# Designing a minibinder against a DUF2442 protein

A surface that mixes oily side chains with charged ones poses a chemical problem. Burying a hydrophobic group is usually favorable, but burying a carboxylate strips away water that the binder must replace with a polar partner. Our site, on a DUF2442 domain-containing protein from Campylobacterales, has both kinds. Every structure and binding outcome here is computed, not measured.

Target sequence: MMLSIIKAEYLDSYKLSIEFSDGRSGIVDLESMVKSFKPFHSLQNKNLFSKFEVDYTIRWSDELDIAPEYLYFKAFENDQNLKPLFDEWGYVA

Starting binder, 81 residues: MTKKEKLIEYIEKAKRKSEIAVEEKQKAYLVGGPARFKIVELVSEIYGVSKEDFIKYLQKNLNNPEKLIEIFEKLKKLVKQ

Co-folded model of the target and the binder:
Amino acid sequence: MMLSIIKAEYLDSYKLSIEFSDGRSGIVDLESMVKSFKPFHSLQNKNLFSKFEVDYTIRWSDELDIAPEYLYFKAFENDQNLKPLFDEWGYVA
Amino acid sequence: MTKKEKLIEYIEKAKRKSEIAVEEKQKAYLVGGPARFKIVELVSEIYGVSKEDFIKYLQKNLNNPEKLIEIFEKLKKLVKQ
């Protein structure tokens, strides 16, 4: 399915509220990603983290963005009905 | 700029992001972006390929940045023919 970000709002800490193109909404916590993925280390600064743009994805710069599929996985990873989809995307080994 | 020239530019951007994912030992889906969506749009416009089918093809490889690099390189060669 073609998945994109419709709307995103900064909540607090490293959490975003995200509305996806399929009509679902969820909260994503990106703390582990900004701390463990080198290109994202600058986003540990919450002032920078909160200043993103929605352009199909969530994007902080031309080089720094997150795939909608990853955000969807993080928002709904406990939804057993979505496990086949996450397996297809390679998120669940 | 022609549609094919724009397509090559977006392919290079997406390939570069996949290369960073390999270097950082991270999955390419973490570095996805608008370039991927522009590639899908242009490939569909130029070659008549289903957007849905091409999206699914790319989605199967989001967790494999080496394969994504390979896919984007082959696509670039096709566009340049």
């Amino acid at each position: 399915m073609m998945l994109s970000i419709i709307k995103a709002e900064y909540l607090d800490s490293y959490k975003l509220s995200i509305e996806f193109s399929d009509g679902r909404s969820g909260i994503v916590d990106l703390e582990s990603m900004v701390k463990s993925f080198k290109p994202f280390h600058s986003l540990q600064n919450k002032n920078l983290f909160s200043k993103f743009e929605v352009d199909y994805t969530i994007r902080w710069s031309d080089e720094l963005d997150i795939a909608p599929e990853y955000l969807y996985f993080k928002a709904f990873e406990n939804d057993q009905n979505l496990k086949p989809l996450f397996d297809e995307w390679g998120y669940v080994a | 700029m022609t549609k094919k020239e724009k397509l090559i530019e977006y392919i290079e951007k997406a390939k570069r992001k996949s290369e960073i994912a390999v270097e950082e030992k991270q999955k390419a889906y973490l570095v996805g972006g608008p370039a991927r969506f522009k590639i899908v749009e242009l490939v569909s416009e130029i070659y008549g390929v289903s957007k849905e089918d091409f999206i699914k093809y790319l989605q199967k490889n989001l967790n494999n940045p080496e394969k994504l690099i390979e896919i984007f390189e082959k696509l670039k060669k096709l566009v340049k023919q």

In the starting model, the loop after binder helix 1 lies against target F37 and Y70. Helix 2 meets target D55, Y56 and E69, while helix 3 reaches target M2 and W89. Each design makes swaps in the best binder so far, called the reference.

## 1. K27P and P34K

Predicted binding strength with K27P and P34K is higher than for the starting binder. Loop position 27 has no steady contact before or after. In helix 2, P34 rests against target D55 and R59, whereas K34 forms a salt bridge with target D55 and a backbone hydrogen bond to target D65. These polar links may explain the gain, though neither swap is tested alone. Both carry forward.

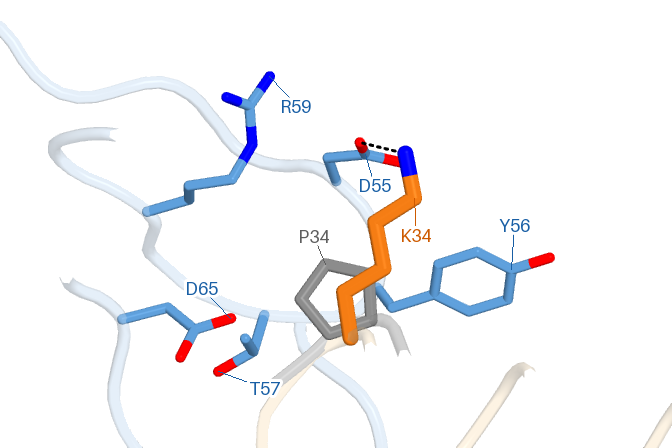
P34K near target D55, Y56, R59 and D65, with the old side chain gray, the new one orange and target residues blue. Only one of the repeated predictions is pictured each time, with dashes for its possible hydrogen bonds; some don't hold up in repeat predictions, and the text doesn't count them.

## 2. R36Y, F37Q and L62W

With R36Y, F37Q and L62W, the design is predicted to perform worse than the reference. In helix 2, Y36 loses arginine's salt bridge to target E69, and Q37 trades contact with target P68 for M2. After helix 3, W62 adds contact with target Y91. The missing charge pair is a plausible cause, and the reference stays.

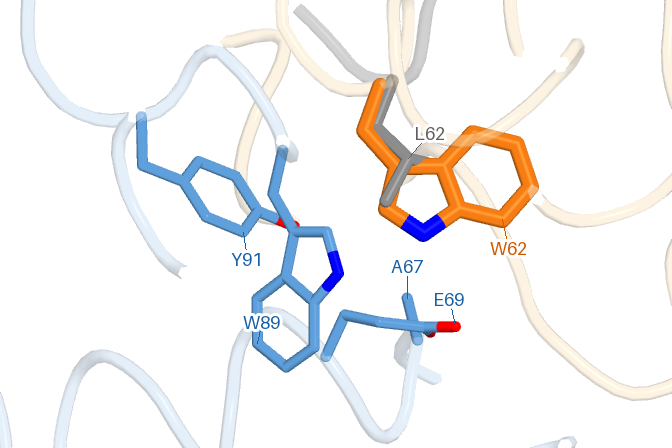
L62W beside target E69, W89 and Y91.

## 3. E41Q and L62K

Together, E41Q and L62K seem to hurt predicted binding badly. Q41 in helix 2 drops the hydrogen bond to target Y56. K62 leaves target E69 for W89, while binder Q59 loses its contacts with target W89 and M1. Lysine may be displacing its neighbor, but the two swaps cannot be separated. Neither is kept.

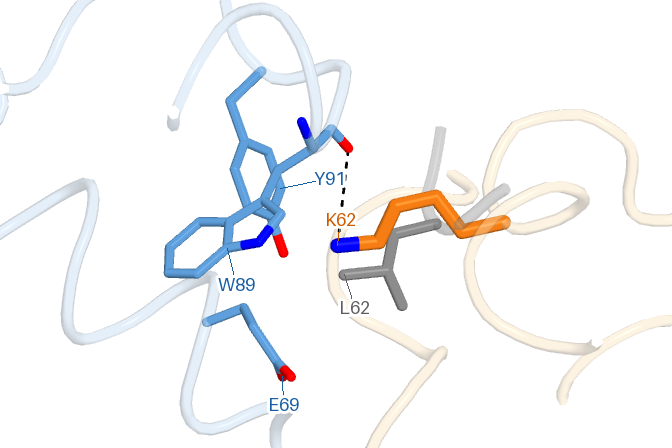
L62K with target E69, W89 and Y91.

## 4. N63H

With N63H, predicted binding is roughly preserved. In the loop after helix 3, histidine still touches target G90 but lacks asparagine's hydrogen bond to its backbone. Binder K60 gains contact with target E88, so the lost bond may be minor or offset. The reference keeps N63.

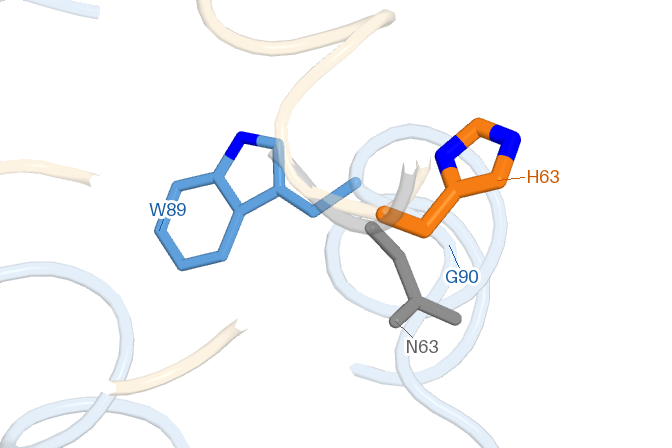
N63H next to target W89 and G90.

## 5. Q59R

Once Q59R is made, binding is expected to fall sharply relative to the reference. Glutamine in helix 3 hydrogen-bonds to target E69 and the backbone of target M1. Arginine replaces these bonds with a salt bridge to target E69 and still touches target W89. Opposite charges evidently guarantee little; perhaps the longer side chain fits poorly. Q59 stays.

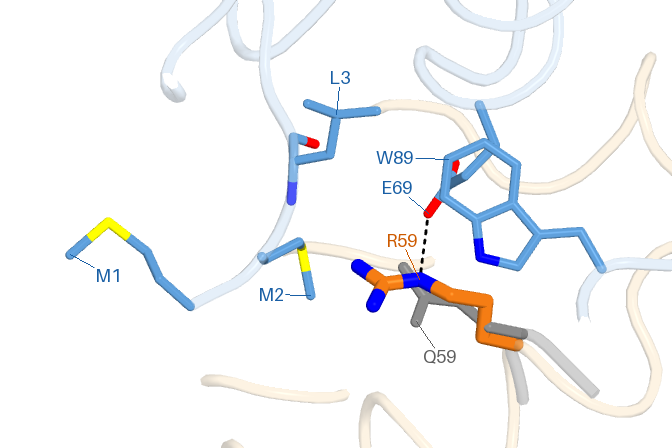
Q59R among target M1, E69 and W89.

## 6. K34H and K60H

Predicted binding strength with K34H and K60H is about level with the reference. H34 exchanges the salt bridge to target D55 for a hydrogen bond and retains the backbone bond to target D65, suggesting that either polar side chain can serve. Position 60 in helix 3 only grazes target E88 either way. Neither swap is adopted.

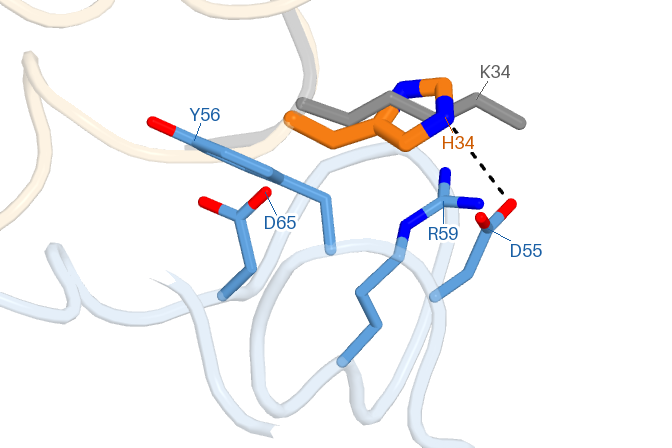
K34H near target D55, R59 and D65.

## 7. F37K

The F37K design is predicted to perform better than the reference. The binder's phenylalanine lies against target Y56 and P68, and lysine against target M2 and Y56. Binder R36 takes over from E41 in hydrogen-bonding to target Y56, binder V40 reaches target M2, and binder Q59 releases target M1. Lysine can pack with its carbon chain while its tip stays in water, which may suit this rearrangement. K37 carries forward.

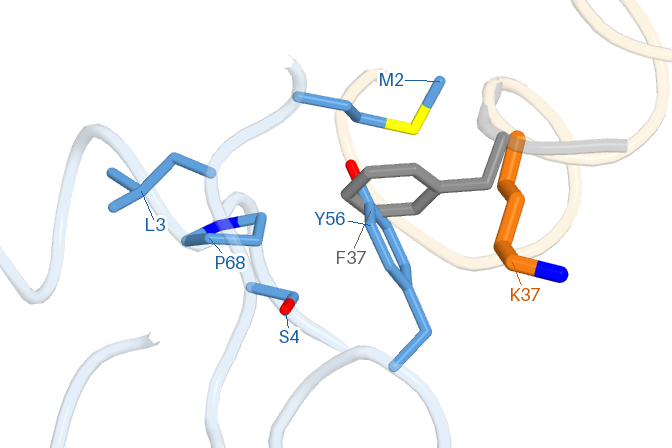
Binder F37K beside target M2, Y56 and P68.

## 8. A28N and Y29P

The loop swaps A28N and Y29P seem to hurt predicted binding. N28 just brushes target F37. P29 keeps tyrosine's contacts with target M33, F37 and Y70 and its backbone bond to target A67, and adds target F40. The cost may lie elsewhere, since binder K34 loses packing against target D55 and R59, but the contacts give no clear answer. The reference stands.

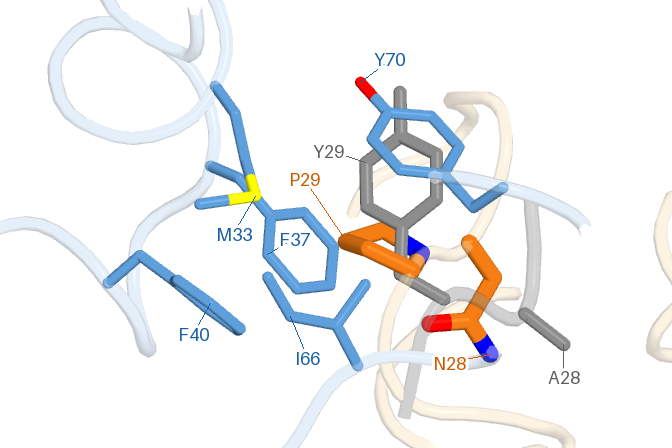
Y29P and A28N by target M33, F37, F40 and Y70.

## 9. R36I and N63S

With R36I and N63S, predicted binding is diminished. I36 can supply neither the salt bridge to target E69 nor the hydrogen bond to target Y56. S63 loses the bond to target G90, and binder Y29 its bond to target A67. Because design 4 tolerates the loss at position 63, suspicion falls on R36I. Both swaps are discarded.

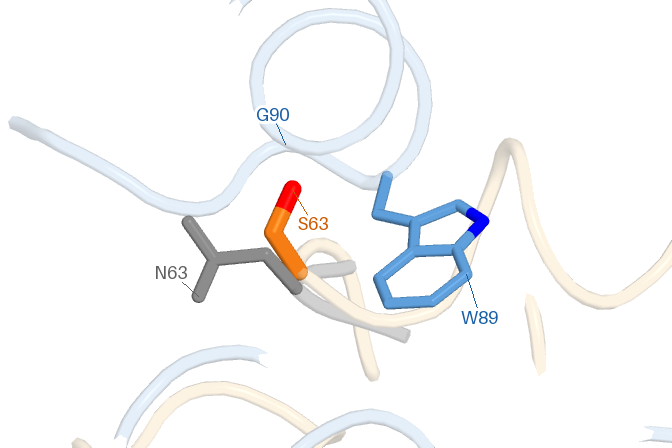
N63S beside target W89 and G90.

## 10. A35V

After A35V, binding is expected to stay about level with the reference. Neither side chain at this helix 2 position steadily touches the target, which probably explains the indifference, although a few contacts shift elsewhere. A35 remains.

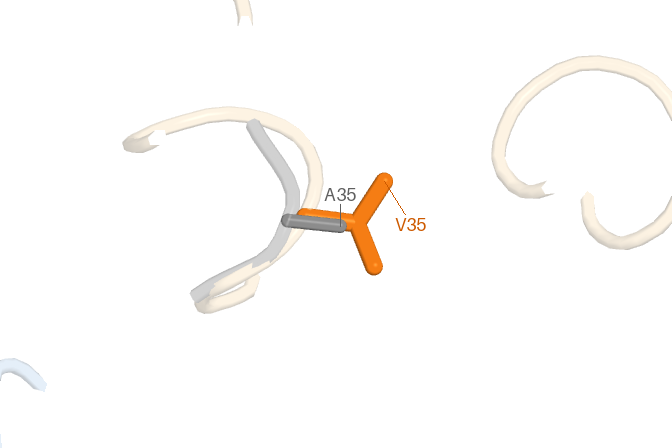
A35V, with no target residue close enough to draw.

## 11. E24M, G33Y and L62F

Predicted binding strength with E24M, G33Y and L62F is far lower than for the reference. All three sit in loops. M24 adds contact with target P39, and Y33 presses against target Y56 and T57, which glycine only skims. However, F62 leaves target E69 and nearly leaves Y91, while binder K34 loses its salt bridge to target D55. Bulk at position 33 may disturb that neighbor, though no swap is isolated. None is kept.

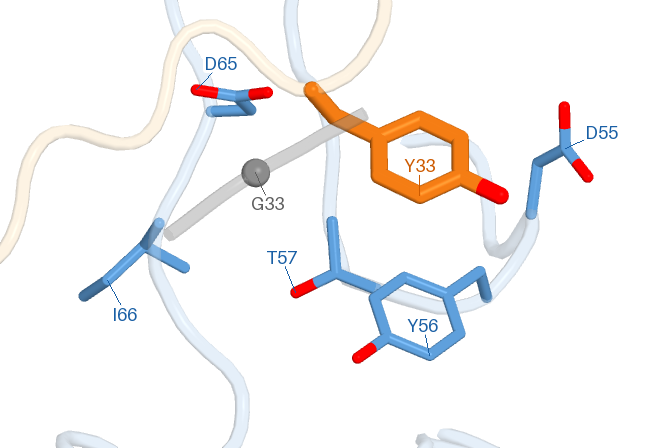
G33Y near target D55, Y56, T57 and D65.

## 12. T2S and K51E

The design with T2S and K51E is predicted to outperform the reference. Position 2, near the binder's N-terminus, has no steady contact either way. In helix 3, E51 gains only a glancing contact with target M2. The contacts do not explain this improvement. Both swaps carry forward.

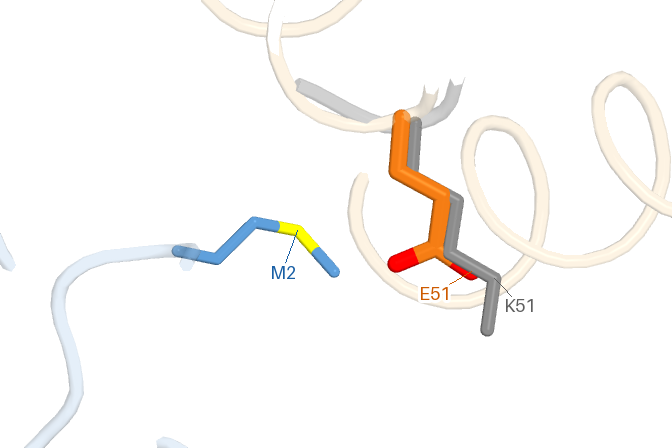
K51E near target M2.

## 13. S18H and Y29P

S18H with Y29P seems to weaken predicted binding. Position 18 in helix 1 stays clear of the target. P29 retains tyrosine's contacts and adds target I66, but binder E24 and L30 both let go of target F37. Proline may be reshaping the loop, though its role is not isolated. The reference is unchanged.

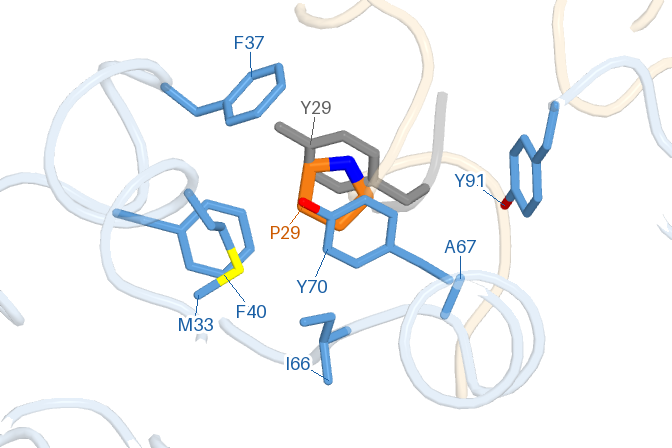
Y29P among target M33, F37, F40, I66 and Y70.

## 14. Q26T, L30V and G32I

With the loop swaps Q26T, L30V and G32I, predicted binding is reduced. T26 still meets target F37, V30 trades target P39 for M33 and Y70, and I32 gains a backbone bond to target A67. Meanwhile, binder I20, E24 and Y29 lose packing, which may outweigh the new contacts. These swaps are dropped.

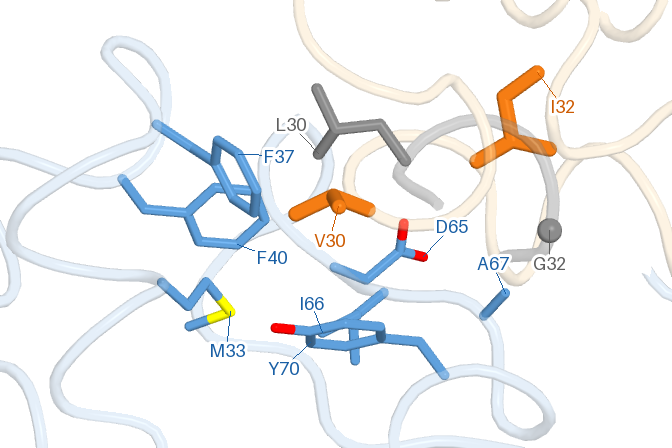
L30V and G32I by target M33, F40, A67 and Y70.

## 15. E23K, A28N and Y29P

Once E23K, A28N and Y29P are made, binding is expected to increase relative to the reference. P29 preserves tyrosine's contacts, binder N28 and K25 settle against target F37, and binder P27 gains target Y91. Position 23 in helix 1 has no steady contact before or after.

The same loop pair loses in design 8, which lacks E23K, T2S and K51E, so its value seems to depend on context. K23 might favor the acidic site from a distance, but the contacts cannot establish that. All three swaps carry forward.

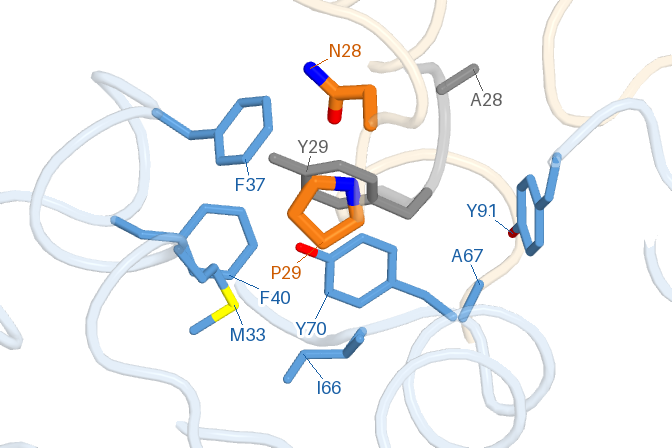
Y29P and A28N near target F37, F40, Y70 and Y91.

## 16. K13M and G32P

Predicted binding strength with K13M and G32P is far below that of the reference. Position 13 in helix 1 merely shifts a faint contact from target E63 to D62. P32 loses glycine's light contacts, and binder R36 loses its hydrogen bond to target Y56. Proline may forbid a backbone shape that glycine allows, although the lost lysine charge could also matter. Neither swap is retained.

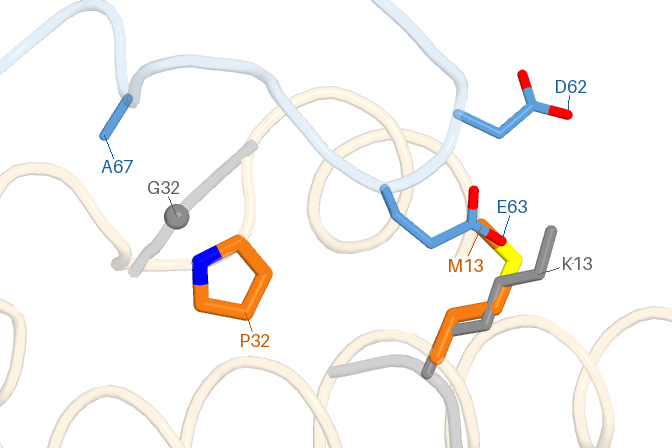
K13M and G32P with target D62, E63 and A67.

## 17. P27E, P29Y and K34Y

With P27E, P29Y and K34Y, the design is predicted to fare worse than the reference. E27 gives up proline's packing against target Y70, F73 and Y91. Y29 loses the hydrophobic packing and the backbone bond to target A67, and Y34 cannot form the salt bridge to target D55. Since Y29 packs well in earlier references, the combination probably unseats the loop. The reference holds.

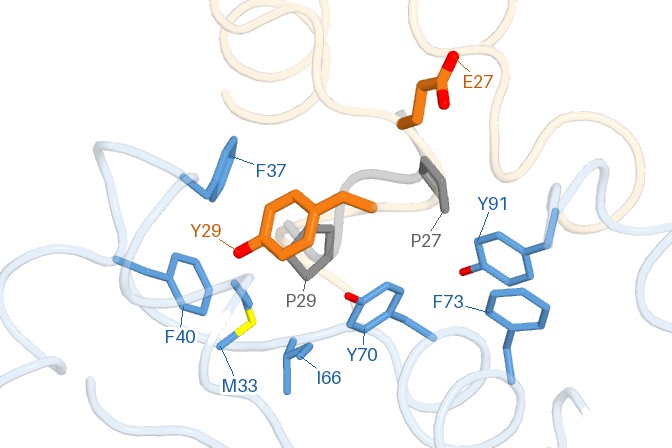
P29Y and P27E near target F37, Y70, F73 and Y91.

## What this target wants

Design 15 is the best overall, with predicted binding far better than at the start. It carries T2S, E23K, K27P, A28N, Y29P, P34K, F37K and K51E.

Final sequence: MSKKEKLIEYIEKAKRKSEIAVKEKQPNPLVGGKARKKIVELVSEIYGVSEEDFIKYLQKNLNNPEKLIEIFEKLKKLVKQ

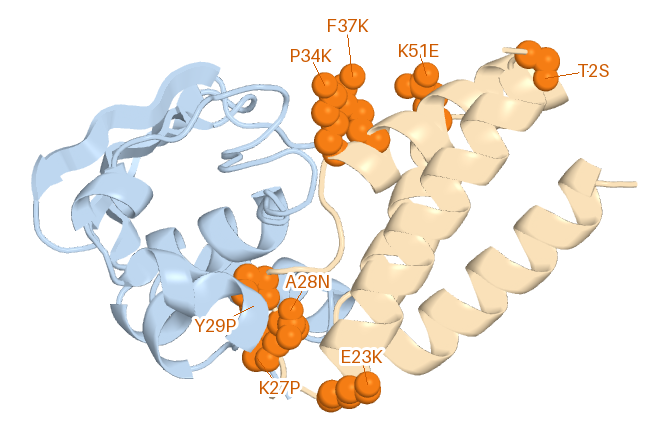
The final complex, with the target pale blue, the binder pale orange and side chains that differ from the start as orange spheres.

The predictions favor a loop that lays nonpolar side chains across the target's aromatic rings. Binder P27 covers target Y70, F73 and Y91, while P29 and L30 together cover target M33, F37, P39 and F40. The backbone at binder position 29 bonds to target A67, and whether proline or tyrosine suits that position depends on context.

At the acidic residues, they favor polar partners: binder K17 for target D65, lysine or histidine at 34 for target D55, and R36 and Q59 for target E69. Lysine is preferred to phenylalanine at binder position 37, beside target M2 and Y56, and leucine at 62 lies against target E69, W89 and Y91.

The clearest swap to avoid is Q59R. Designs that replace binder G32, G33, R36 or L62 also have weaker predicted binding, though that evidence comes only from combined swaps.